# Substitutions in a minibinder against a Nocardiaceae DUF3558 protein

The target is a DUF3558 domain-containing protein from Nocardiaceae.

Target sequence: MAVAALVFCGACSPGVSGEPVAELWDPCTIPSDAVAAAGVNAEIVDSGQFDQGNSQWRYCSFRQDWFVLTISSTTTAISEFRGDSRSVNQEDIDIGGRPALSFQQLPGTLDEACHIAYASTAGAIEFAVRNAGDPSTVGDYCAEARRISGALESATPP

Starting binder: MLREDLREYLKEVREEFEKELEEEGGDSKSGPIAYQIKIIEEIIEQLENNAPKEEIKKNLEKLFNFSDEGQYYLKKFAKKKGKTFFEVLEDL

In silico complex, binder last:
Amino acid sequence: MAVAALVFCGACSPGVSGEPVAELWDPCTIPSDAVAAAGVNAEIVDSGQFDQGNSQWRYCSFRQDWFVLTISSTTTAISEFRGDSRSVNQEDIDIGGRPALSFQQLPGTLDEACHIAYASTAGAIEFAVRNAGDPSTVGDYCAEARRISGALESATPP
Amino acid sequence: MLREDLREYLKEVREEFEKELEEEGGDSKSGPIAYQIKIIEEIIEQLENNAPKEEIKKNLEKLFNFSDEGQYYLKKFAKKKGKTFFEVLEDL
Repeated sequence: MAVAALVFCGACSPGVSGEPVAELWDPCTIPSDAVAAAGVNAEIVDSGQFDQGNSQWRYCSFRQDWFVLTISSTTTAISEFRGDSRSVNQEDIDIGGRPALSFQQLPGTLDEACHIAYASTAGAIEFAVRNAGDPSTVGDYCAEARRISGALESATPP
Repeated sequence: MLREDLREYLKEVREEFEKELEEEGGDSKSGPIAYQIKIIEEIIEQLENNAPKEEIKKNLEKLFNFSDEGQYYLKKFAKKKGKTFFEVLEDL
């Protein structure tokens, strides 16, 4: 189990899975109205997919004035998020009735980013909220991640 | 000076990501570490070729927004220059 899952960059893309299924949900398919209703600028500023060791990832990123939101789907199981030594300050929380993990990552600036992940049928869904690059734009990144994931959980797969 | 300093710094960052890629076994040529290395290499080439500022900004923002680690390294560079990341982008 020395697979240090790299992380949860909201843009990680790893994995191997039995074919022919393994088509990950694309987070960019969340309706723009739902993203806007969550208080996030619905313009997609980046998206992609990756393979990472035995996992696959797809992601979609949105930019707000003080944070960047990245929503990812992955074949990485939630247990691997819990076991990753680079994921610190882990807290079990509830998002829309789903057990979820709140955490921060190293290397990184701990008080300027926060991640929330919960299990899904294909593996996991992750919301990452990161500083938008201006130190004067300060907020509680974990609180924002909870708010956004709570608002958008129903638009993500089971 | 800013561009030259950034170029040399990004070469160091690239080496760190390359070490991380090797530590993972080096199998993921299409994975997120490799993707960040490709972005960094493109920025280095743009800086060497005196590409337009807006093209370099796009790739710097891509790296900055991609992961906690990329953001960390770019903020560290900006701090060494006495700037915010946005000031680095504007001053290129």

All structures and outcomes here are computed predictions, not measurements, and real binding may differ.

## 1. F64Q+E69D

In the starting binder, our first template, Phe64 rests against target Ala132 and Gly133, and Glu69 against target Pro107. Honestly, the F64Q+E69D mutant looks like a step backward in the prediction.

Gln64 hydrogen-bonds to the backbone of target Asn131, while the shorter Asp69 hardly reaches Pro107. The new bond probably cannot repay the lost packing, though either substitution could be responsible.

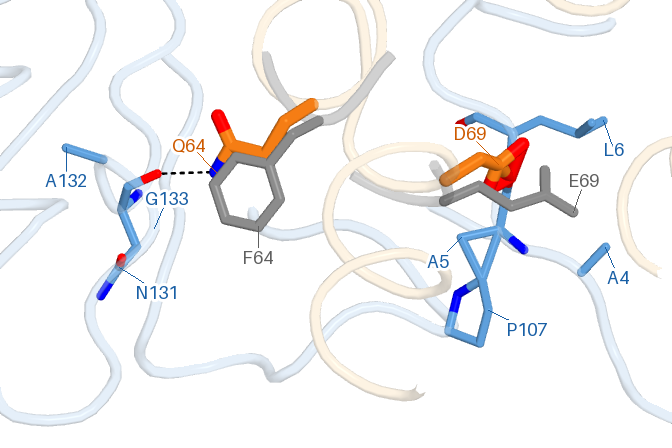
F64Q and E69D near target Pro107, Asn131, Ala132 and Gly133, with old side chains gray, new ones orange and target residues blue. Only one of the repeated predictions is pictured each time, with dashes for its possible hydrogen bonds; the text goes by what most predictions agree on, which may be fewer bonds.

## 2. S30T+F66Y

Binder Ser30 only grazes target Phe50 and Asp51. Binder Phe66 sits against target Phe50 and Tyr59, and its backbone hydrogen-bonds to target Arg130. Computed for S30T+F66Y: weaker binding to the target.

Thr30 remains peripheral, but Tyr66 loses the close packing and the backbone bond. The added hydroxyl may fit poorly against this aromatic patch.

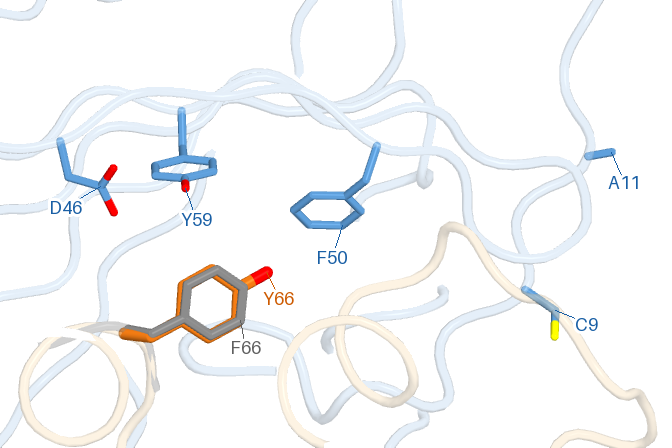
F66Y beside target Asp46, Phe50 and Tyr59.

## 3. F66Y+F86W

The same Phe66 substitution now comes with one at binder Phe86, which lies against target Gly133 and Asp134. This variant's predicted affinity sinks below the template's.

Trp86 keeps contact with Gly133 and hydrogen-bonds to its backbone, while Tyr66 again sits loosely. F66Y is the common suspect, although it is never tested alone.

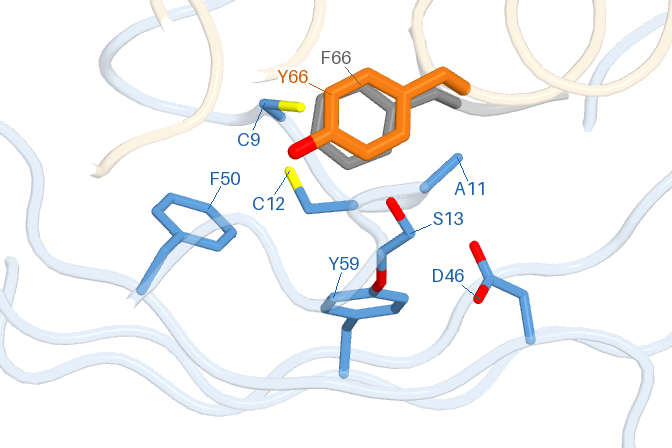
F66Y with target Asp46, Phe50 and Tyr59 nearby.

## 4. Y35Q+Q71Y

Tyr35, in binder helix 2, brushes target Asp46 and Tyr59. Gln71, in helix 4, hydrogen-bonds to the backbone of target Asn131. With Y35Q+Q71Y in place, predicted binding falls sharply.

Gln35 meets target Phe50, and Tyr71 leans on Asn131 but bonds to target Glu112 instead. The binder shifts, moving its Phe86 from target Gly133 to Arg63 and Ala132. A bulky ring at 71 may force that move, but the loss of Tyr35 could also matter.

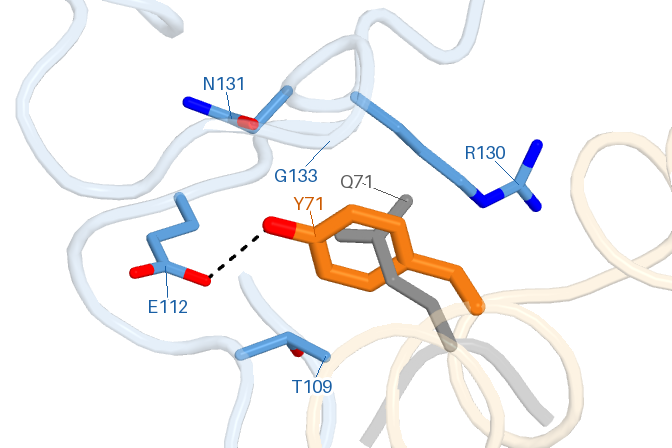
Q71Y among target Glu112, Arg130 and Asn131.

## 5. P32I+Q71N

Pro32, in binder helix 2, contacts target Phe50 and Gln52, while binder Gln71 bonds to the target's Asn131 backbone. Honestly, the modelled P32I+Q71N mutant looks like an improvement, and it becomes the template.

Ile32 nestles against target Phe50 and Trp57, and Asn71 preserves the backbone bond. The binder resettles: its Ala34 meets target Gln52, and its Tyr35 both presses on and hydrogen-bonds to target Tyr59. A branched hydrophobe plausibly suits those aromatic rings, but the credit belongs to the pair.

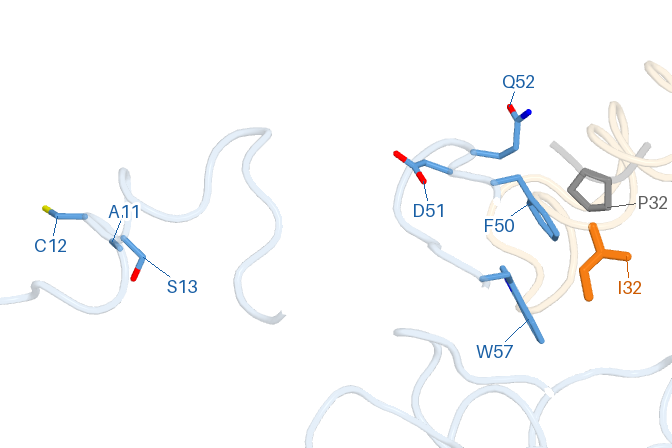
P32I near target Phe50, Gln52 and Trp57.

## 6. K62V

Lys62, in binder helix 3, lies along target Asp46 in a salt bridge, and hydrogen-bonds to target Tyr59 and the Ser47 backbone. Computed for K62V: weaker binding.

Val62 makes only glancing contact with Asp46 and Tyr59. Valine is short and uncharged, so losing the polar network is the likely cost.

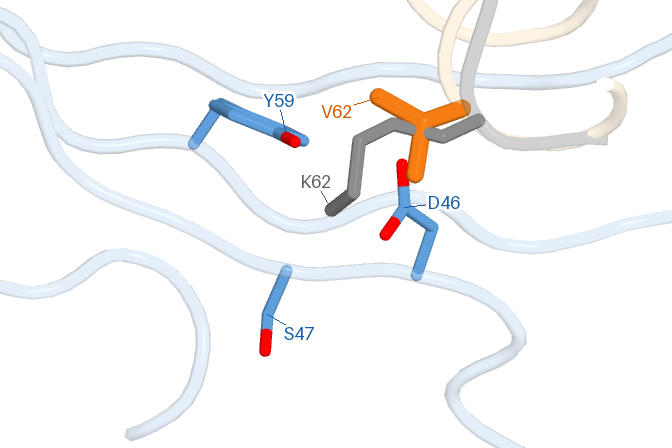
K62V opposite target Asp46, Ser47 and Tyr59.

## 7. K29F

Lys29, in binder helix 2, skims target Asp84, Arg86 and Gln105. The K29F variant's predicted affinity rises above the template's, so the substitution is carried forward.

Phe29 settles against target Trp57, Thr76, Glu80, Phe81 and Asp84. Despite the acidic neighbors, this site seems to reward a ring that covers nonpolar surface around Trp57 and Phe81 more than a flexible positive charge.

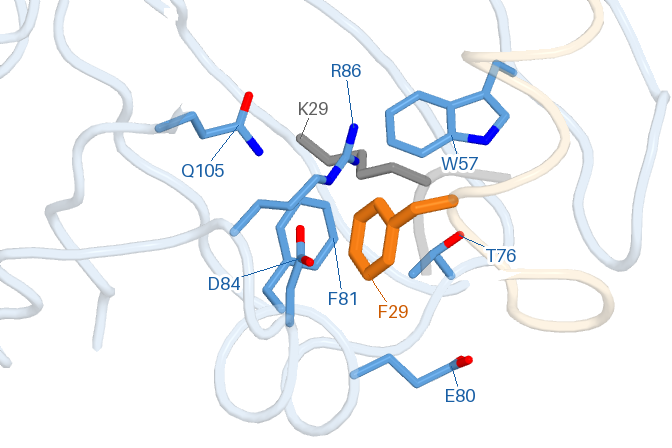
K29F among target Trp57, Thr76, Glu80, Phe81 and Asp84.

## 8. I32F+F66D

Binder Ile32 contacts target Phe50 and Trp57, and binder Phe66 contacts target Phe50 and Tyr59. With I32F+F66D in place, computed binding drops steeply.

Phe32 retains only Phe50. Asp66 touches and hydrogen-bonds to Tyr59, but loses Phe50 and the backbone bond to target Arg130, and puts a negative charge near target Asp46. Repulsion and lost packing probably outweigh a new contact between binder Glu20 and target Arg86.

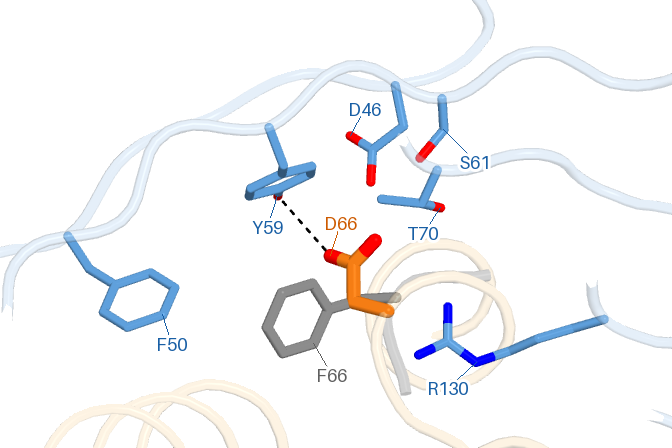
F66D near target Asp46, Phe50, Tyr59 and Arg130.

## 9. K75N+F86L

Lys75, in binder helix 4, forms a salt bridge with target Glu112. Phe86, in helix 5, now rests on target Arg63 and Ala132. Honestly, K75N+F86L looks like a predicted gain, and it becomes the template.

Asn75 hydrogen-bonds to target Asn131, and binder Asn71 adds a bond to that residue too. Leu86 scarcely touches the target, while binder Asp27 gains a salt bridge to target Arg86. The amide network may explain the gain, though neither substitution is isolated.

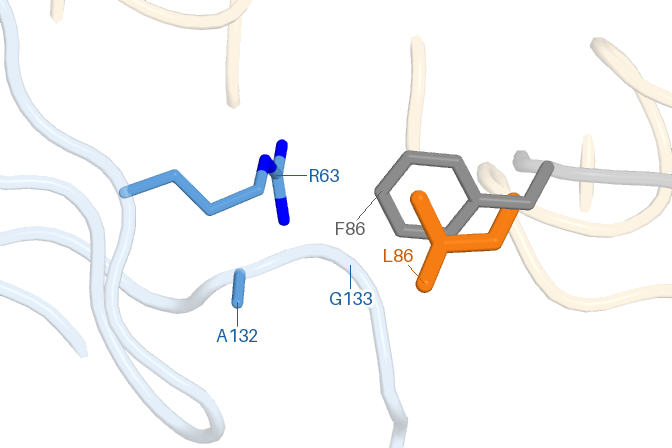
F86L beside target Arg63, Ala132 and Gly133.

## 10. Y35Q

Binder Tyr35 now lies against target Phe50 and Tyr59, hydrogen-bonding to the latter. Computed for Y35Q alone: weaker binding to the target.

Gln35 keeps Phe50 but loses Tyr59. Hydrogen bonds also vanish between binder Phe66 and target Arg130, and from binder Asn71 and Asn75 to target Asn131. The tyrosine may therefore brace the interface beyond its own neighborhood.

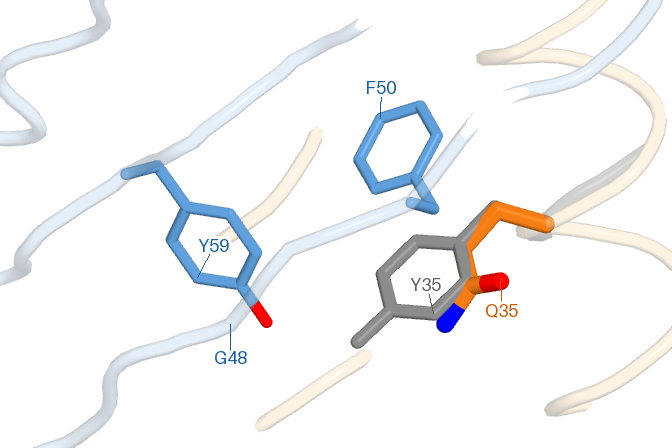
Y35Q next to target Gly48, Phe50 and Tyr59.

## 11. I33V

Ile33, in binder helix 2, has only faint contact with target Arg86. The I33V variant's affinity is expected to stay about level with the template's, and the template is unchanged.

Val33 has no consistent partner on the target, so the deleted carbon probably contributes little.

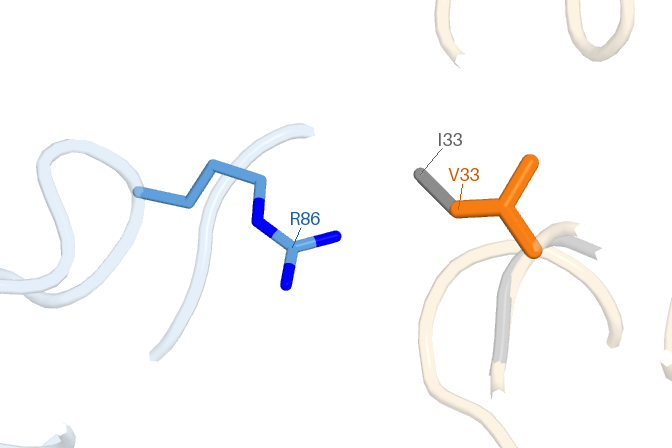
I33V near target Arg86.

## 12. F29Y+F66I

Binder Phe29 occupies the site around target Trp57 and Phe81, while binder Phe66 covers target Phe50 and Tyr59. With F29Y+F66I in place, modelled binding falls.

Tyr29 keeps its aromatic partners and hydrogen-bonds to target Gln105 and Glu126, but leaves Thr76, Glu80 and Asp84. Binder Ser28 loses its bonds to target Ser55 and Glu80, and Ile66 holds only Tyr59. The new bonds and some added packing elsewhere apparently fail to compensate, and either substitution may be at fault.

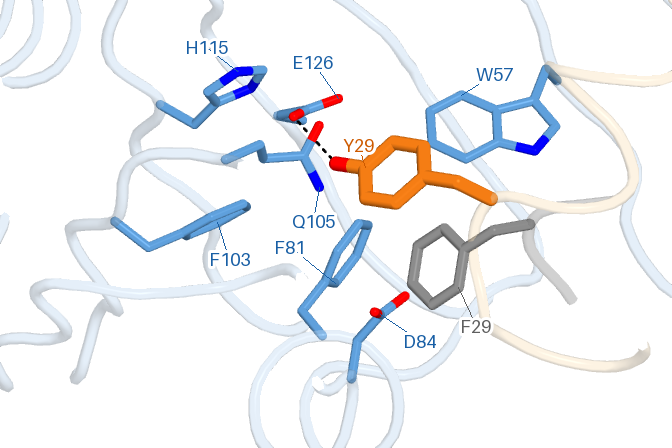
F29Y among target Trp57, Phe81, Gln105 and Glu126.

## 13. F29K+N75K

This mutant restores the starting lysines in place of binder Phe29, seated by target Trp57 and Phe81, and binder Asn75, bonded to target Asn131. Its predicted affinity sinks below the template's.

Lys29 contacts only target Asp84. Lys75 regains the salt bridge to target Glu112, but the Asn131 network thins and binder Asp27 loses target Arg86. This fits the earlier gain from K29F, without revealing how much position 75 adds.

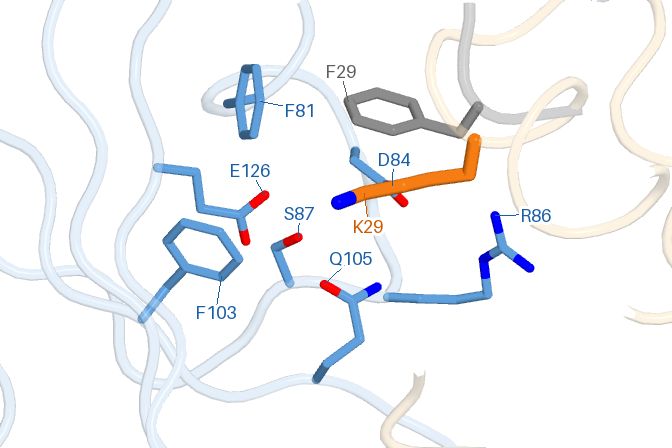
F29K near target Phe81, Asp84 and Arg86.

## 14. K62R

Binder Lys62 links target Asp46, Tyr59 and the Ser47 backbone. Honestly, the K62R mutant looks like a wash in the prediction, so the template keeps lysine.

Arg62 reproduces the same interactions. Taken with K62V, this suggests that the position needs a long, positive hydrogen-bond donor, and either residue serves.

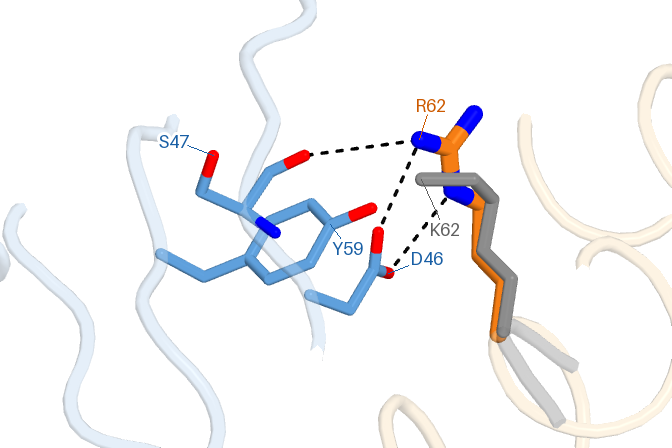
K62R facing target Asp46, Ser47 and Tyr59.

## 15. Y72G

Tyr72, in binder helix 4, lies over Gly108 in a target loop. Computed for Y72G: weaker binding.

Gly72 merely grazes target Thr109, although binder Glu24 picks up contact with target Arg86. Removing the ring probably uncovers the loop, and glycine may also destabilize the helix.

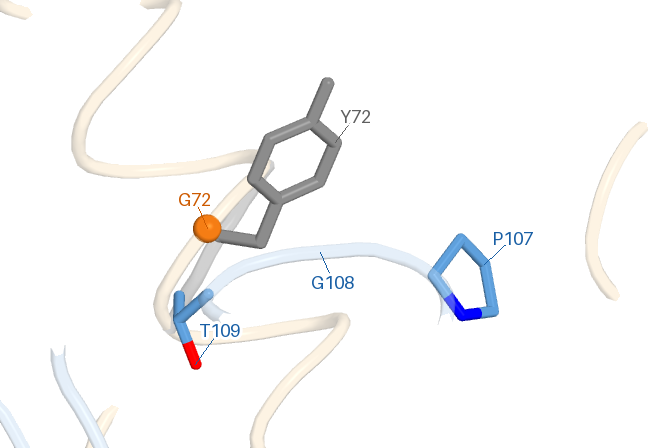
Y72G beside target Pro107, Gly108 and Thr109.

## 16. G26N+G31Y

Gly26, in a binder loop, hydrogen-bonds through its backbone to target Asn54. Gly31, in helix 2, lightly touches target Phe50 and Gln52. With G26N+G31Y in place, predicted binding falls.

Tyr31 spreads along target Gln52 through Ser55, but Asn26 has no lasting contact and binder Ala34 loses Gln52. The loop may need glycine's flexibility, or the new ring may crowd its neighbors.

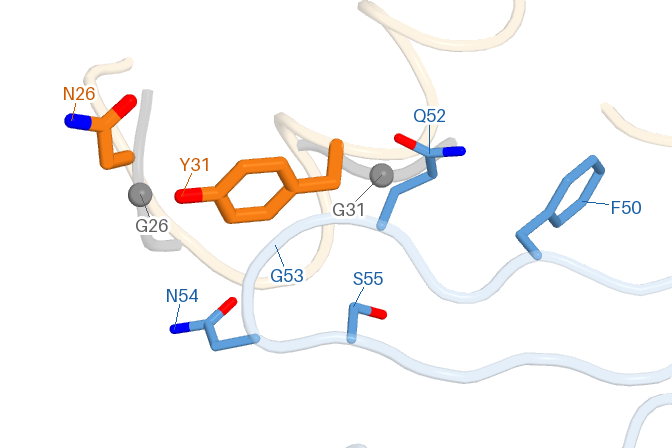
G26N and G31Y along target Gln52, Gly53, Asn54 and Ser55.

## The resulting design and what the target wants

The best design is mutant 9, which carries K29F+P32I+Q71N+K75N+F86L. It is predicted to bind far better than the start, with a confidently modelled interface.

Final binder: MLREDLREYLKEVREEFEKELEEEGGDSFSGIIAYQIKIIEEIIEQLENNAPKEEIKKNLEKLFNFSDEGNYYLNKFAKKKGKTFLEVLEDL

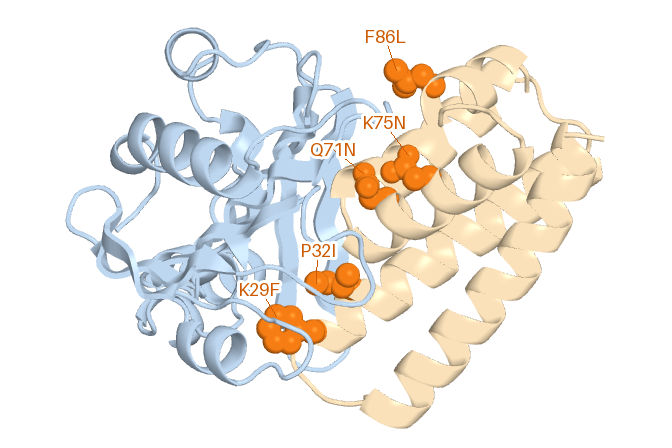
The whole final complex, with the target pale blue, the binder pale orange and side chains that differ from the start as orange spheres.

The predictions favor hydrophobic cover for the target's aromatic residues: binder Phe29 against Trp57 and Phe81, binder Ile32 against Phe50 and Trp57, and binder Tyr35 and Phe66 against Phe50 and Tyr59. They also favor keeping binder Tyr72 over target Gly108. Single substitutions support positions 29, 35 and 72, while the case for 32 and 66 rests on paired ones.

Among polar contacts, they favor lysine or arginine at binder position 62, facing target Asp46. Small amides at 71 and 75 appear to suit target Asn131, though each arrived with another substitution. Binder Asp68 engages target His115 and Arg130 in both the starting and final designs, but is never varied.

The predictions argue against trimming positions 35, 62 or 72. With less certainty, they also disfavor replacing Phe66 (especially with an acid near target Asp46), putting a bulky ring at 71, and replacing binder Gly26 and Gly31 together. A new hydrogen bond seldom seems to pay here when it costs established packing.